Mutations in a minibinder against a lipoyl-binding domain

The target is a lipoyl-binding domain-containing protein from Desulfomonile tiedjei.

Target sequence: MGVRFENFLGRELVLPDDRSCDPAEGLWIKREDGGRLAIGMTEPTVLMGGTVREVELLVDDGSEVSKGETVILVLTAKLKYIASPISGTLVCPKDLSSLPENLVKDPYGTTLFHIVSQEDETGRFLDASDYANSLKDSDGARNPGGHKGGVSPTCKAVYMAIGEQNISKGD

Starting binder sequence: MTKEERKEREEARAKYFEIVILIMRAAVINGGASKEHYELLKQARDALKRYDNGEISHKEAIKILEEIEKKIKELNQ

This is the structural model for those sequences.
């Protein structure tokens, strides 16, 4: 179930209503069983960046992180810094190698990391309706036709130019 | 890992990604990246790997990556 956003880069989006969002970072935050917060990238955020090429964790599993501390770099057509939206213990995802593909394919089904926090997140983040309202003034909403192909020409050319490279941490 | 070490790791990876972005931008302009761009990318990746393996320091890695970035900027002109 979710909130419909009619036109974002020429697409109709459904924003899940089972989680909250940090509009500044473009993240969704979902409380899970056992008191953990699952954190990922919203679909609008992924669409604005284009194809995710690489995800780098900057901290080790179990690290204590502060709100606002950069914990992940995401390579798309641009470099996106992802700051933790809340202080706590960061739990790394189990499988980094499929993360870029899964973020593009299923952003709401793809967890970037978990935070175990002593802080109460209630009231800190937007619900789906408020997040949808925040998107109305975004560049994606102001460009509903996607200029004859969705993503910008620069993003498309970028994918083609780098398609032969395997950017991997451990090669 | 200390806060300072985290910052050093961020800086090295960010510099590497900036290099990738410069190459991608050149590919847009020129209808493809050159062989020289791919060789410089390989050198940047090797430098990051050596840093991760402890073979070179953060300072040395940044110096190498900055030299590669300069060469790419010259190549892109």
């Amino acid at each position: 179930m979710g909130v419909r956003f009619e036109n974002f880069l020429g697409r109709e989006l459904v924003l899940p209503d089972d989680r909250s969002c940090d509009p500044a970072e473009g993240l969704w935050i979902k409380r899970e069983d056992g008191g953990r917060l699952a954190i990922g990238m919203t679909e609008p955020t992924v669409l604005m960046g284009g194809t995710v090429r690489e995800v780098e964790l900057l901290v080790d599993d179990g690290s204590e992180v502060s709100k606002g501390e950069t914990v992940i770099l995401v390579l798309t057509a641009k470099l996106k810094y992802i700051a933790s939206p809340i202080s706590g213990t960061l739990v790394c995802p189990k499988d980094l190698s499929s993360l870029p593909e899964n973020l593009v394919k299923d952003p709401y089904g793809t967890t970037l990391f978990h935070i175990v926090s002593q802080e109460d997140e209630t009231g800190r983040f937007l619900d789906a309706s408020d997040y949808a309202n925040s998107l109305k003034d975004s560049d994606g909403a102001r460009n509903p036709g996607g200029h004859k192909g969705g993503v910008s020409p620069t993003c498309k050319a970028v994918y083609m130019a780098i398609g032969e490279q395997n950017i991997s941490k451990g090669d | 890992m200390t806060k300072e070490e985290r910052k050093e790791r961020e800086e090295a990876r960010a510099k590497y990604f900036e290099i990738v972005i410069l190459i991608m931008r050149a590919a847009v302009i020129n209808g493809g990246a050159s062989k020289e761009h791919y060789e410089l990318l390989k050198q940047a990746r090797d430098a990051l790997k050596r840093y991760d393996n402890g073979e070179i320091s953060h300072k040395e890695a940044i110096k190498i990556l900055e030299e590669i970035e300069k060469k790419i900027k010259e190549l892109n002109q």

All structures and binding outcomes described here are computed predictions, and none has been measured experimentally.

The first variant has valine in place of Phe17, a residue of the binder's first helix that lies against the target's Glu54, Glu56, Leu73, Leu75 and Leu79. Predicted affinity is far lower, and the starting design remains the current lead. The complex cannot be modelled reliably, probably because valine is too small to cover this broad, leucine-rich patch.

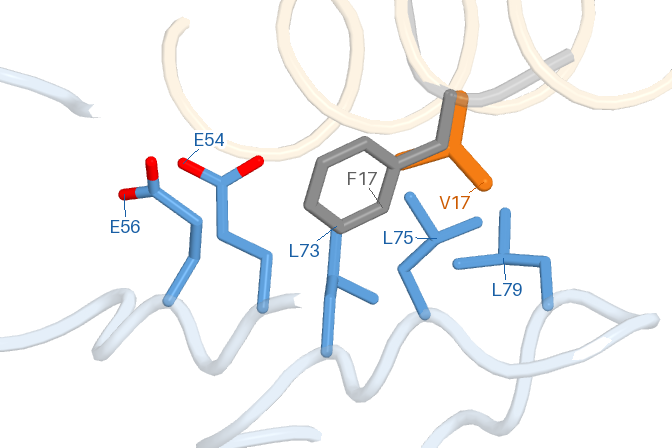
Valine in place of Phe17, laid onto the earlier pose by target Glu54, Glu56, Leu73, Leu75 and Leu79, with the old side chain gray, the new one orange and target residues blue. In every panel, a dashed line is a polar contact in that particular model; some don't hold up in repeat predictions, and the text doesn't count them.

The next variant puts lysine in place of Glu66, which sits in the third helix without any lasting target contact. The predicted effect is positive, and this becomes the current lead. Lys66 makes no stable contact either, although binder Val28 now meets target Val158. The local contacts do not explain the gain.

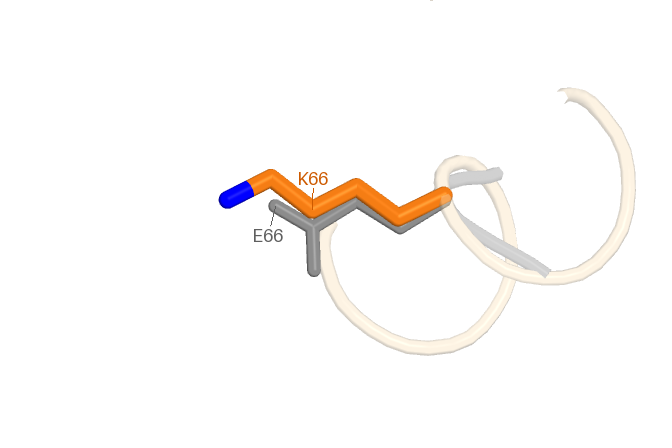
Lysine in place of Glu66, with no target residue close enough to draw.

Histidine in place of Met24 is paired with lysine in place of Arg45. In the first helix, Met24 rests on the target's Arg53, Val158, Ile162 and Ile167; in the second, Arg45 forms a salt bridge with target Asp171. This variant scores below the current lead. His24 retains only Arg53, Lys45 has no persistent partner, and binder Lys3 loses its salt bridge to target Glu69. Lost hydrophobic packing is a plausible cause, though the mutations are not separated.

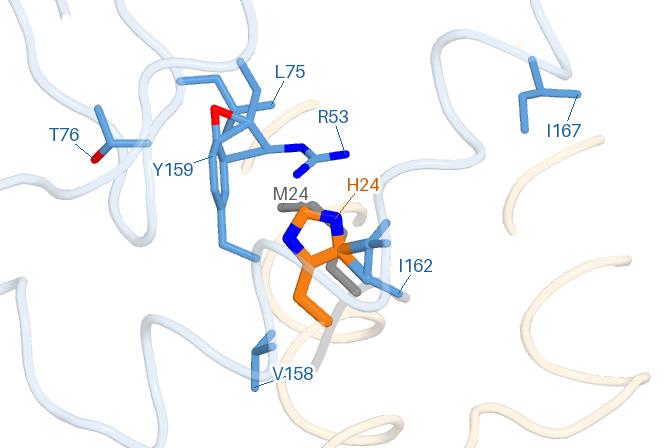
Histidine in place of Met24, near target Arg53, Val158, Ile162 and Ile167.

Another variant combines valine in place of Ala14 with alanine in place of Ile21, both in the first helix. Ala14 only grazes the target's Leu73, Leu79 and Tyr81, whereas Ile21 packs against its Leu75, Lys78 and Leu79. The pair is predicted to impair binding severely and is dropped. No dependable pose emerges. Shortening Ile21 may leave a hydrophobic gap, but this variant cannot apportion the loss.

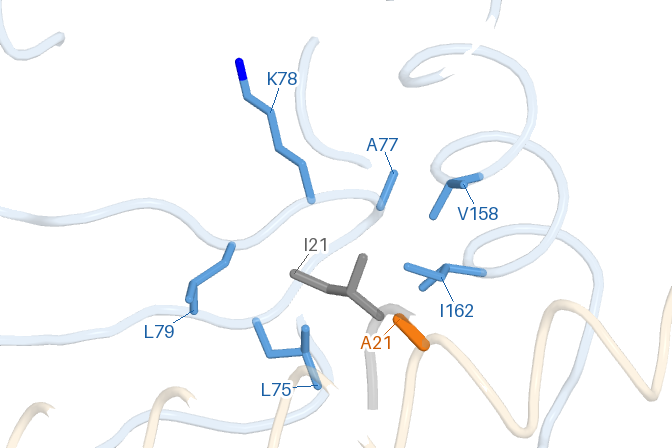
Alanine in place of Ile21, near target Leu75, Lys78 and Leu79.

Arginine in place of Met24 alone alters the side chain that touches target Arg53, Val158, Ile162 and Ile167. It ranks worse than the current lead. Like histidine, arginine keeps only the Arg53 contact, and it also brings two positive charges together. Both results suggest that this position suits a nonpolar side chain.

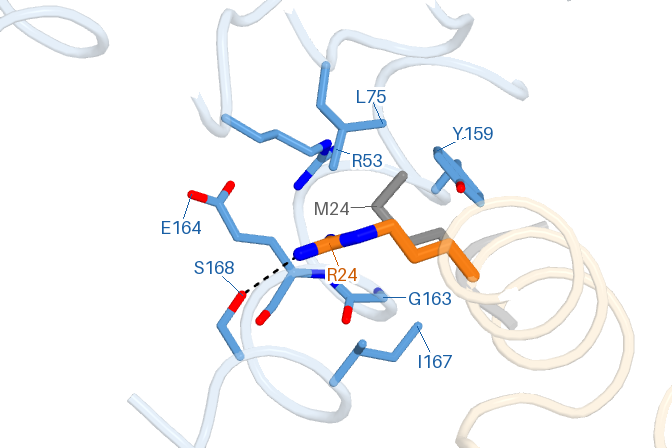
Arginine in place of Met24, near target Arg53, Leu75 and Ile167.

Phenylalanine in place of Ile21 comes with lysine in place of Arg25. Ile21 sits on target Leu75, Lys78 and Leu79, while Arg25, one turn along, brushes target Ala77, Val158 and Ile162. Predicted affinity is much lower, so neither is kept. The binder's placement is uncertain. A rigid ring may fit poorly where isoleucine sat, although Lys25 could also contribute.

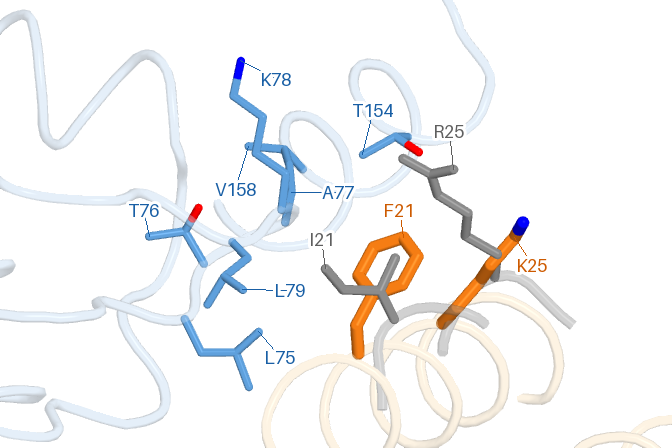
Phenylalanine in place of Ile21 and lysine in place of Arg25, near target Leu75, Lys78, Leu79 and Val158.

The following variant has aspartate in place of Glu11, a first-helix residue with no regular target partner, and valine in place of Ile21, beside target Leu75, Lys78 and Leu79. It scores far below the current lead and yields no trustworthy pose. Valine is just one carbon smaller, so the fit at position 21 may be exacting, though aspartate could also weaken the helix.

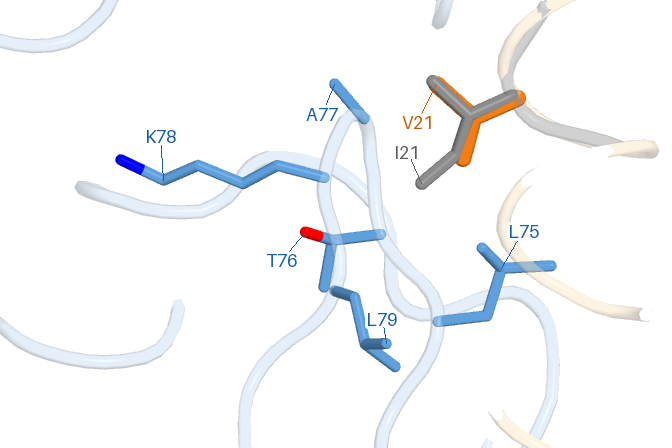
Valine in place of Ile21, laid onto the earlier pose by target Leu75, Lys78 and Leu79.

Valine in place of Ala14 returns, now with glutamate in place of Arg45. Ala14 scarcely reaches target Leu73, Leu79 and Tyr81, and Arg45 pairs with target Asp171. This variant is predicted to improve binding and becomes the current lead. Val14 packs against all three residues, while Glu45 has no lasting contact. Binder Glu10 loses target Tyr81, and binder Val20 loses target Leu75. Better filling of the hydrophobic patch is a likely, though not isolated, reason for the gain. The Asp171 bridge appears dispensable, and Ala21 now looks the likelier cause of the earlier loss with Val14.

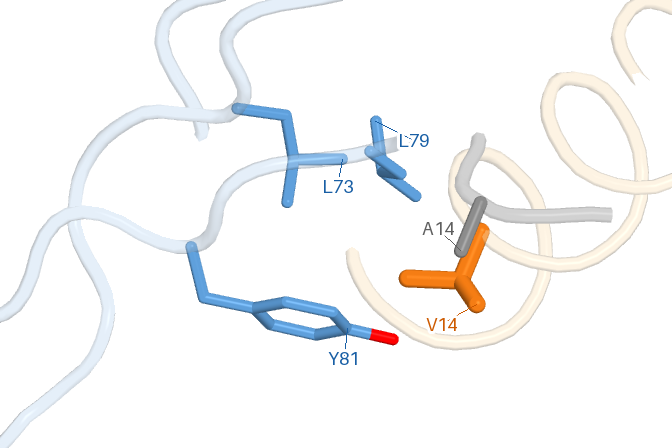
Valine in place of Ala14, near target Leu73, Leu79 and Tyr81.

Next come leucine in place of Arg9 and serine in place of Arg13, both in the first helix. Arg9 leans on target Leu58, and Arg13 both packs and forms a salt bridge with target Glu56. The predicted effect is strongly negative, and the current lead stands. The model finds no convincing arrangement, perhaps because two long, positive side chains are removed beside an acidic stretch of the target.

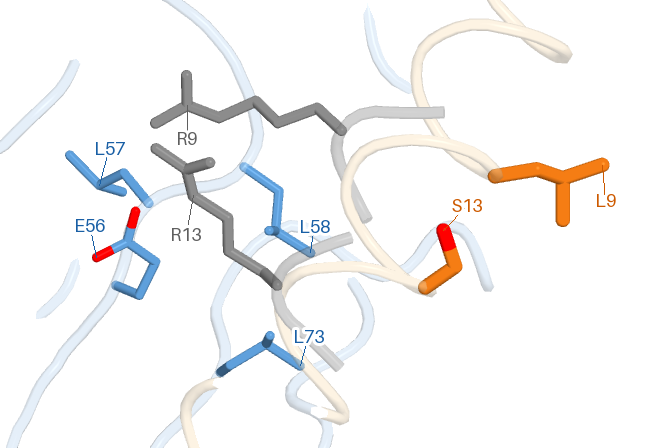
Leucine in place of Arg9 and serine in place of Arg13, laid onto the earlier pose by target Glu56 and Leu58.

Alanine in place of Met1 accompanies valine in place of Arg9. The binder's terminal Met1 lightly touches target Leu58 and Asp60, and Arg9 rests against the same leucine. The variant ranks far worse than the current lead, with no reliable pose. Arg13 is intact here, so suspicion falls on the loss of Arg9, shared with the previous variant, although neither changes it alone.

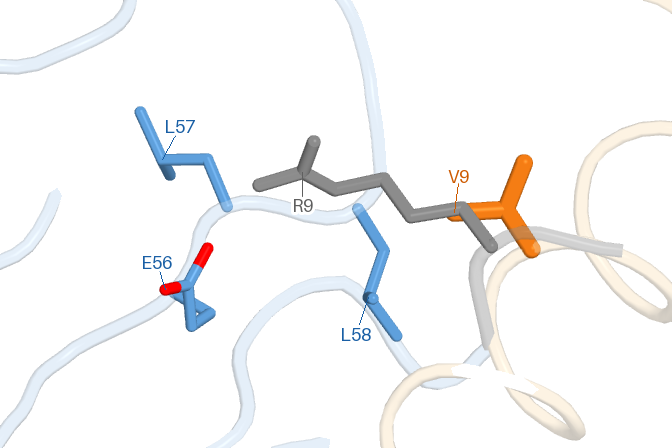
Valine in place of Arg9, near target Glu56, Leu57 and Leu58.

A further variant carries aspartate in place of Glu10, which contacts target Leu58 and Thr70, and alanine in place of Val14, which contacts target Leu73, Leu79 and Tyr81. Predicted affinity is far lower, and both are discarded. The pose is unresolved. Earlier designs tolerate Ala14, so the shorter reach of aspartate, or the two shortenings together, may be responsible.

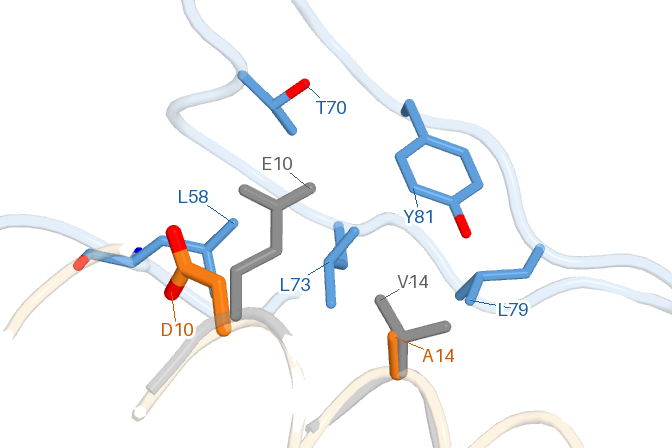
Aspartate in place of Glu10 and alanine in place of Val14, laid onto the earlier pose by target Leu58, Thr70, Leu73, Leu79 and Tyr81.

Serine in place of Tyr38 changes a second-helix residue that lies against target Gln165. Predicted affinity is essentially unchanged, and the current lead is retained. Ser38 makes no consistent contact, suggesting that this peripheral interaction contributes little.

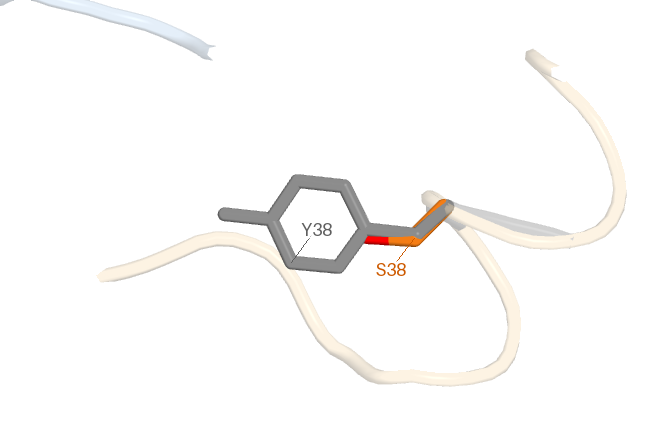
Serine in place of Tyr38, with the old binder laid onto the new pose and no target residue close enough to draw.

Lysine in place of Ile21 is then combined with lysine in place of Tyr38. The original residues touch the target's Leu75, Lys78 and Leu79, and its Gln165, respectively. The variant scores well below the current lead, and its binding mode is uncertain. Since Tyr38 appears expendable, the likelier cause is Lys21, which would place a charge among leucines and near the like-charged target Lys78.

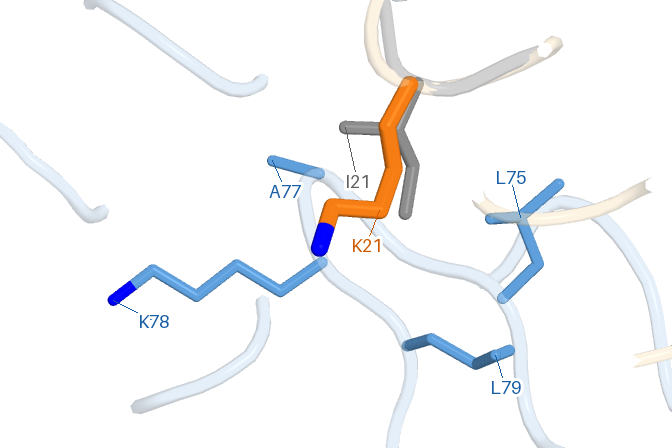
Lysine in place of Ile21, laid onto the earlier pose by target Leu75, Lys78 and Leu79.

Valine in place of Glu10 is joined by methionine in place of Phe17. Glu10 meets target Leu58 and Thr70, and Phe17 spans target Glu54, Glu56, Leu73, Leu75 and Leu79. The pair is predicted to impair binding greatly and is not kept. Val10 loses Thr70 and Met17 loses Glu54 and Leu75, although binder Arg6 gains packing with target Glu69. Valine probably lacks the reach of glutamate, and methionine the breadth of a ring.

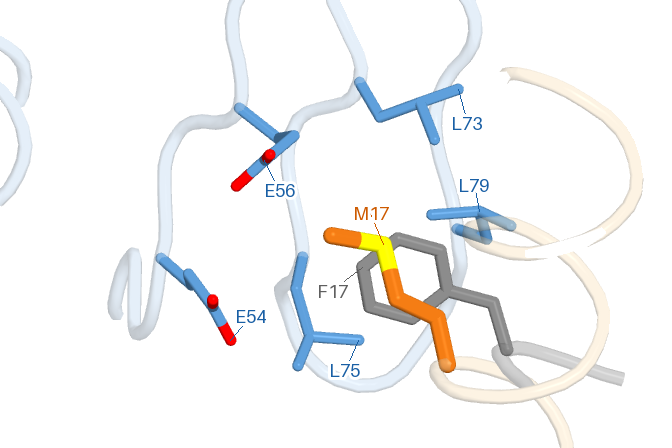
Methionine in place of Phe17, near target Glu54, Glu56, Leu73, Leu75 and Leu79.

Lysine in place of Glu10 and tyrosine in place of Phe17 alter the same two sites, one facing target Leu58 and Thr70, the other the target's three leucines and two glutamates. This variant ranks better and becomes the current lead. Lys10 keeps both contacts, reaches target Tyr81 and hydrogen-bonds to Thr70. Tyr17 preserves all the ring's packing and adds a hydrogen bond to Glu56. Each plausibly helps by adding a polar bond without sacrificing packing, but their shares are unknown.

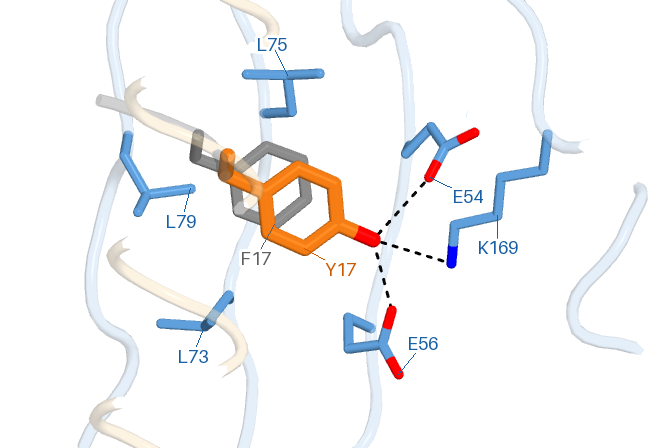
Tyrosine in place of Phe17, near target Glu54, Glu56, Leu73, Leu75 and Leu79.

This last variant is the best overall, carrying Lys10, Val14, Tyr17, Glu45 and Lys66. Its predicted affinity is far higher than that of the starting design, and its interface is modelled with confidence.

Final binder sequence: MTKEERKERKEARVKYYEIVILIMRAAVINGGASKEHYELLKQAEDALKRYDNGEISHKEAIKILKEIEKKIKELNQ

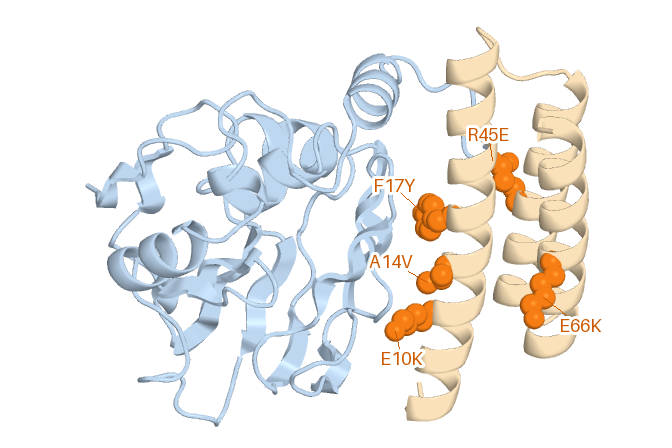
The final complex, with the target pale blue, the binder pale orange and side chains that differ from the start as orange spheres.

The predictions favor a binder that lays one helix across the target's Leu73, Leu75, Leu79 and Tyr81. This patch suits valine at binder position 14, an aromatic ring at 17, with tyrosine also bonding to target Glu56, and isoleucine at 21. Toward the helix's start, long positive side chains are favored: Arg6, Arg9 and Arg13 pair with target Glu69, Asp60 and Glu56, respectively, while Lys10 reaches target Leu58, Thr70 and Tyr81. Farther along, nonpolar Met24 and Val28 together cover target Leu75, Val158 and Ile162. Contacts from binder positions 38 and 45 appear optional, and Lys66 is favored for no evident reason. The predictions argue against losing the ring at 17, placing histidine or arginine at 24 and, on the evidence of paired mutations, shortening residue 10, removing Arg9 or Arg13, or making residue 21 smaller, bulkier or charged.